Side-chain swaps in a minibinder against an M23 peptidase domain protein

The binder covers a patch of strands and adjoining loops, where aromatic side chains lie among charged ones, on a Peptidase M23 domain-containing protein from Bacteroidota.

Target sequence, possibly one domain of the protein: MLPSALVAQTDSIRIICPLNEAVVVPPPTNVIRYDIEDLCIVLTSIPDSVVKACTNARVTNVVQNPDDNNKWEVVIFCKYKDKEYYFWYTGLESVVVRRHESLKQGQSLGTIKPGGRIEFLMYDFETQVDPTKYLDCKGVLKRGF

Starting binder: MSEEEKEELREILREIQDNYIQLLYQVNQRRRRSGSGGSEELAQIEEDLKEIMRSVRRFAAQQ

Co-folded model of the target and the binder:
Amino acid sequence: MLPSALVAQTDSIRIICPLNEAVVVPPPTNVIRYDIEDLCIVLTSIPDSVVKACTNARVTNVVQNPDDNNKWEVVIFCKYKDKEYYFWYTGLESVVVRRHESLKQGQSLGTIKPGGRIEFLMYDFETQVDPTKYLDCKGVLKRGF
Amino acid sequence: MSEEEKEELREILREIQDNYIQLLYQVNQRRRRSGSGGSEELAQIEEDLKEIMRSVRRFAAQQ
């Protein structure tokens, strides 16, 4: 006899938190959010200012913020099974990677100011998705209530 | 095509894809900053970019 229930395993990508002991800072209230913006998360960490690659990936872009030359953005690409993911890190104070570089999960991308914040975005190809559904933070991903 | 030509084509298509995703992100960021004022034009630009990328992907699938 087969087991009473068969559960299909999802093959969803699992990514690590970009900061150790990360806390998610709530975005502005839902009243002022636009639909495309409600899936970006803002992360901070008291003990950690080193921003890490959430997965094995290839750097696709490294750019300075055109509105703030002291801030950097890094975009990384990962192919996982049939899916192609892009991850965006914005708000870095310094960057230690360059375009086309291959990254291992956990590798440093750069730093933020101590107590600073980073925006983290995840795309399933062209579709923005909620990164908190894929994060496998060692310890607990804490929300800033 | 030779294996070398296929690899060159794959690199070109990868670059097109990476640039498309970067542009789509920039359009989305501008829609976020603009609120309602510019969103119709930016939504049209987003749709045009997607249509271009669909054409590129059809070409790539034939190779």

All structures and outcomes here come from computation, and none from measurement. Each trial makes swaps in the reference, the best binder so far, and is judged against it.

1. Problem: Binder R33, in the first helix, forms a salt bridge with target D67. What does R33F do? Solution: Predicted affinity is about unchanged, and the reference stays. F33 rests against target V31, perhaps trading the salt bridge for a hydrophobic contact of similar worth.

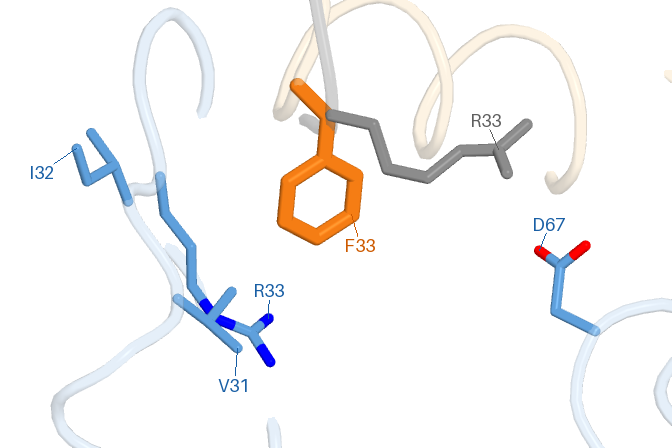
R33F, with the old side chain gray, the new one orange, and target V31, I32, R33 and D67 blue. Each close-up shows one of several predicted models, with close polar atoms joined by dashes; the description keeps to bonds found in a majority of the models.

2. Problem: Binder I21, in the first helix, lies against target Y86, F125 and E126. How does I21N fare? Solution: It comes out ahead in the prediction and is carried forward. N21 still touches Y86 and hydrogen-bonds to target W88, suggesting that a polar group suits this aromatic patch. Binder Q17 and D18 add contacts with Y86, and binder N28 bonds to target Y123.

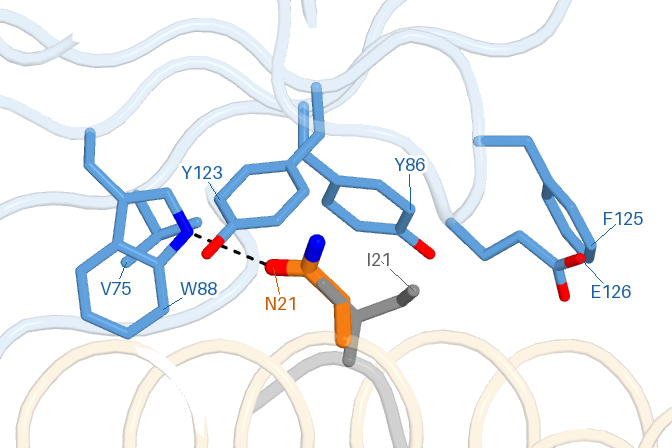
I21N among target Y86, W88, F125 and E126.

3. Problem: Binder R31 only grazes target Y34, D35 and I36. What follows from R31G? Solution: Predicted affinity falls. G31 makes no lasting contact, but so little is lost that glycine's tendency to loosen helices may be the better explanation.

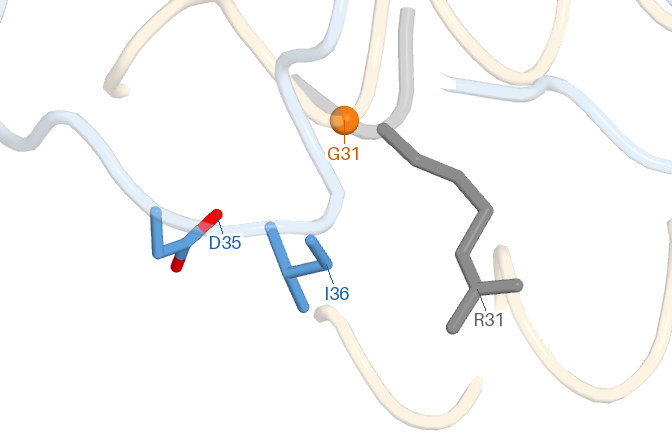
R31G beside target D35 and I36.

4. Problem: Binder R14 lies against target R58, another positive charge. Does R14Q matter? Solution: The swap is predicted to be harmless, with no real gain, and is not kept. Q14 touches target F77 and binder Q17 bonds to target E84, while binder M53 leaves target F125. These changes may cancel.

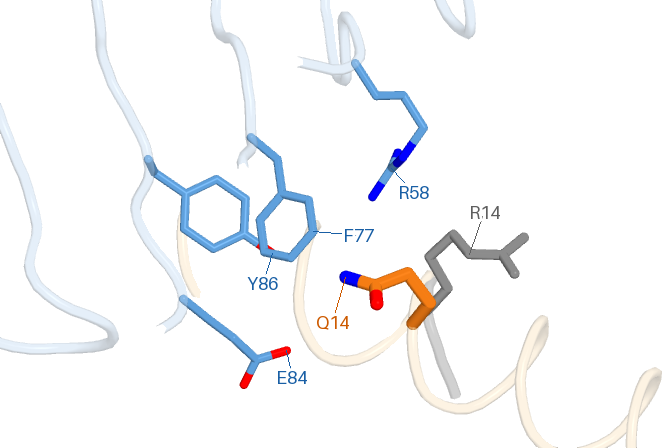
R14Q near target R58, F77 and E84.

5. Problem: Binder L24 touches target E126, binder Y25 touches target W88 and L121, and binder R57 pairs with target E84 while lying on F125. What do L24R, Y25H and R57L do together? Solution: Predicted affinity decreases sharply. R24 bonds to the E126 backbone and H25 to target Y123, while L57 keeps only F125. The lost salt bridge may contribute, though the swaps cannot be separated.

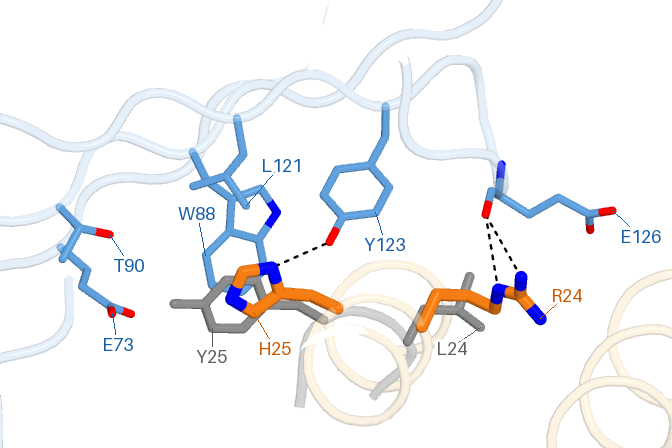
Y25H and L24R with target W88, L121, Y123 and E126.

6. Problem: Binder N21 and N28 hydrogen-bond to target W88 and Y123 respectively, and binder R32 forms a salt bridge with target D38. What about N21D, N28D and R32P? Solution: The trio is expected to reduce affinity greatly. No reliable bound arrangement emerges. New negative charges near acidic target loops could be responsible, as could a proline in the helix.

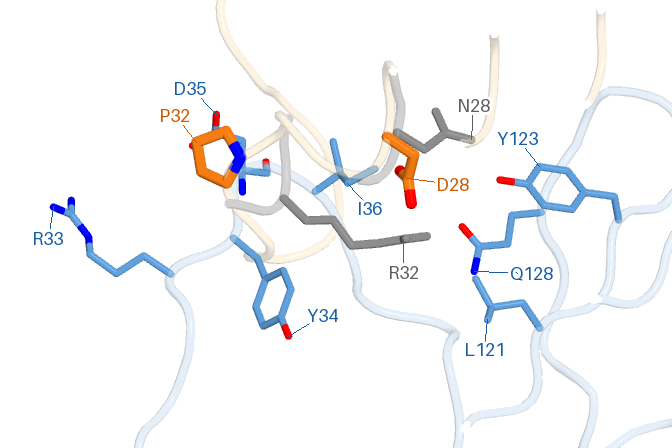
R32P and N28D, laid onto the reference pose, near target Y34, I36 and Y123.

7. Problem: Binder E15 pairs with target R99, binder G35 sits in a loop without a steady partner, and binder R54 brushes target E126. How do E15K, G35E and R54H compare? Solution: They come out behind in the prediction. H54 bonds to E126, but binder K50 loses touch with it, and neither K15 nor E35 holds a contact. Reversing the charge opposite R99 is a plausible cost.

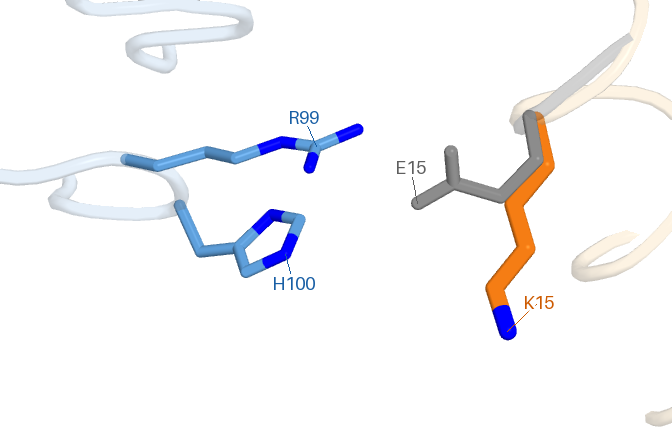
E15K beside target R99 and H100.

8. Problem: Binder N21 touches target Y86 and bonds to target W88. What happens with N21T? Solution: Predicted affinity falls steeply. T21 retains Y86 but loses the W88 bond, and the binder shifts, giving up other contacts with target Y86 and F125. Threonine's shorter, branched side chain probably cannot place its polar group where asparagine does.

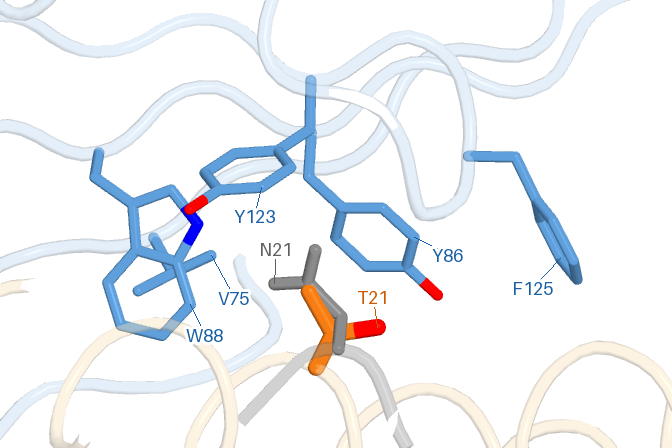
N21T among target Y86, W88 and F125.

9. Problem: Binder D18 pairs with target R58 and bonds to Y86, binder Q22 bonds to target N61, and binder L24 touches target E126. What comes of D18N, Q22V and L24I? Solution: They are predicted to be very harmful. The binder cannot be placed with confidence. Lost polar pairings may matter, as may adding beta-branched residues to a helix.

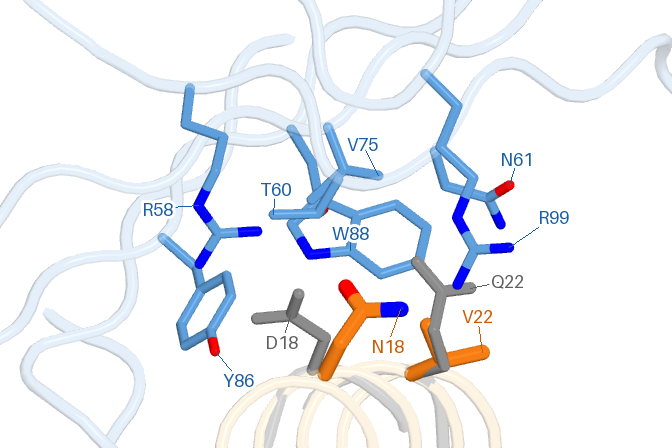
D18N and Q22V, laid onto the reference pose, near target R58, N61, Y86 and W88.

10. Problem: Binder Q17 bonds to target Y86 and lies against both it and F125. What is the effect of Q17G? Solution: A large decrease in affinity is predicted. G17 offers Y86 only a backbone hydrogen bond, and binder Y20 loses its bond to target E126. Glycine likely sacrifices both packing and helix stability.

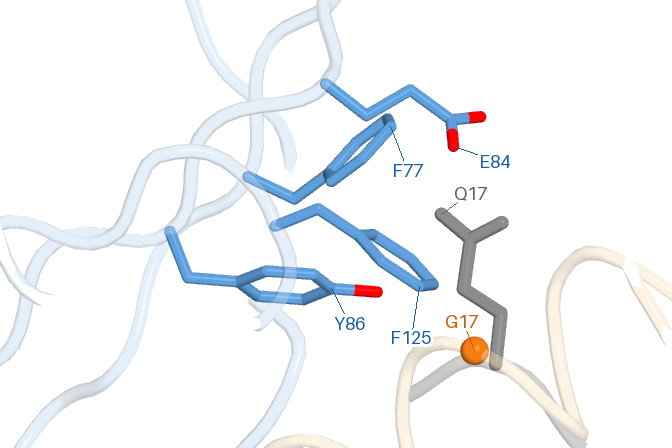
Q17G near target E84, Y86 and F125.

11. Problem: Binder Q22 bonds to target N61 and touches W88, while binder R33 and G35 have no steady partners in the reference. How do Q22A, R33E and G35M fare? Solution: They come out far behind in the prediction, with no dependable placement. Losing Q22's contacts is a reasonable suspect, although the charge reversal could also matter.

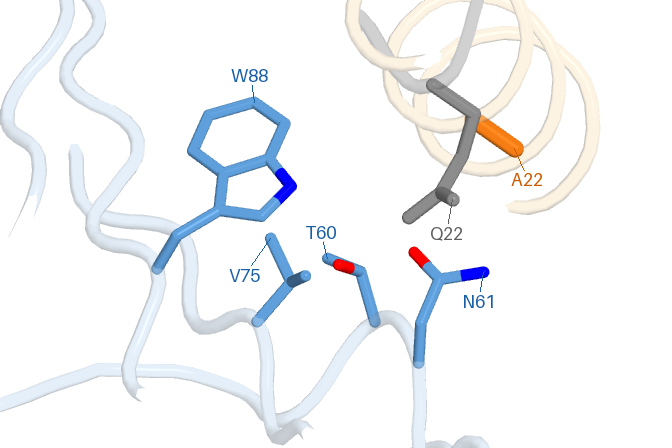
Q22A beside target N61 and W88.

12. Problem: Binder Q22 bonds to target N61, binder N28 bonds to target Y123, and binder K50, in the second helix, touches target E126. What do Q22E, N28Y and K50R bring? Solution: Predicted affinity rises, and all three join I21N in the reference. E22 preserves the N61 bond, and R50 adds one to the E126 backbone. Y28 bonds to target D38 and reaches target L121 and Q128. Elsewhere, binder N21 bonds to the backbone of target F125, and binder Y25 to target E73. Wider coverage may explain the gain, but no single swap can be credited.

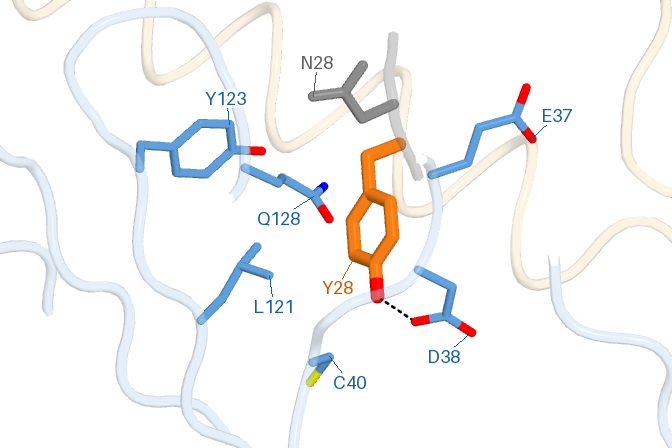
N28Y among target D38, L121, Y123 and Q128.

13. Problem: Binder R32 now pairs with target E119, touches target C40 and sits near the like charge of target R33. What does R32K change? Solution: Predicted affinity decreases greatly, and the binder's position becomes uncertain. Since the charge is conserved, arginine's reach and broad hydrogen-bonding tip probably matter.

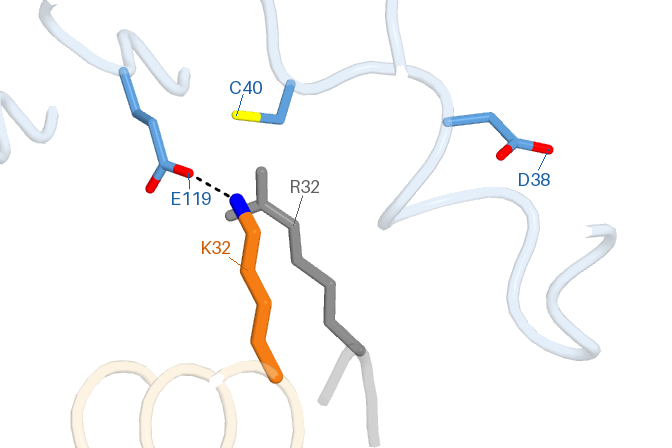
R32K near target D38, C40 and E119.

14. Problem: Binder R57, in the second helix, forms salt bridges with target E84 and E126 and rests on F125. What about R57Q? Solution: This swap is expected to reduce affinity severely. No trustworthy complex is modelled, plausibly because neutral glutamine cannot replace those salt bridges.

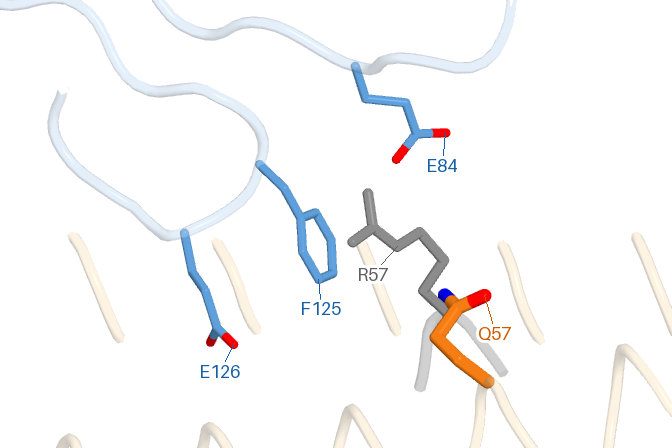
R57Q with target E84, F125 and E126.

15. Problem: Binder R14 grazes target R58, binder E22 bonds to target N61, and binder Y28 spans target D38, L121 and Q128. Where do R14S, E22I and Y28L lead? Solution: The variant comes out far behind in the prediction. S14 bonds to R58, I22 merely touches N61, and L28 settles against target W88 and Y123. Losing hydrogen bonds to N61 and D38 may outweigh the new contacts.

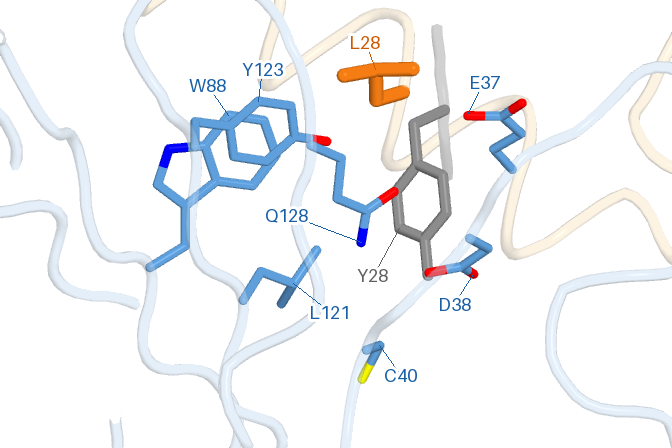
Y28L among target D38, W88, L121 and Y123.

16. Problem: Binder L24 lies against target E126. How does L24H fare? Solution: It is predicted to be strongly harmful. H24 touches target Y123 instead, and binder Q17, N21 and Y25 lose bonds to target Y86, F125 and T90 respectively. The ring may disturb how the first helix sits.

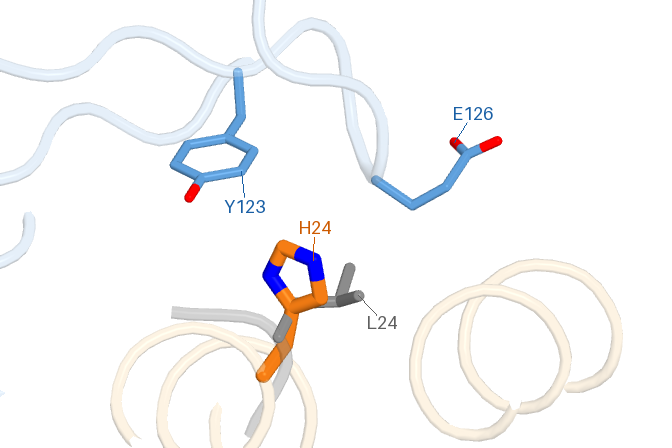
L24H beside target Y123 and E126.

The best design overall comes from trial 12 and carries I21N, Q22E, N28Y and K50R. It comes out far ahead of the start in the prediction, with a confidently modelled interface.

Final binder: MSEEEKEELREILREIQDNYNELLYQVYQRRRRSGSGGSEELAQIEEDLREIMRSVRRFAAQQ

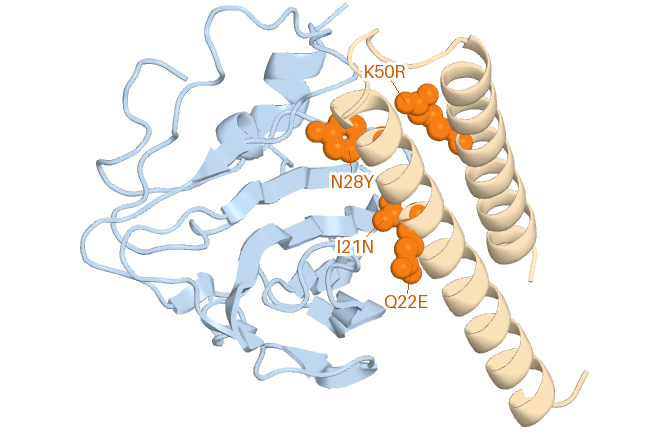
The final complex, with the target pale blue, the binder pale orange and side chains that differ from the start as orange spheres.

Along the binder's first helix, the predictions favor side chains that both pack and hydrogen-bond: glutamine at 17 against target Y86 and F125, and asparagine at 21 reaching target W88. They also favor leucine at 24 beside target E126, arginine at 32 facing target E119, and, on the second helix, arginine at 57 between target E84 and E126.

Combined swaps give less direct support to acids at binder 15 and 18 opposite target R99 and R58, a hydrogen-bonding partner for target N61 at binder 22, tyrosines at binder 25 and 28, and arginine at binder 50. In the binder, the predictions disfavor glycine at 17 or 31, histidine at 24 and a neutral residue at 57, as well as the seemingly mild choices of threonine at 21 and lysine at 32.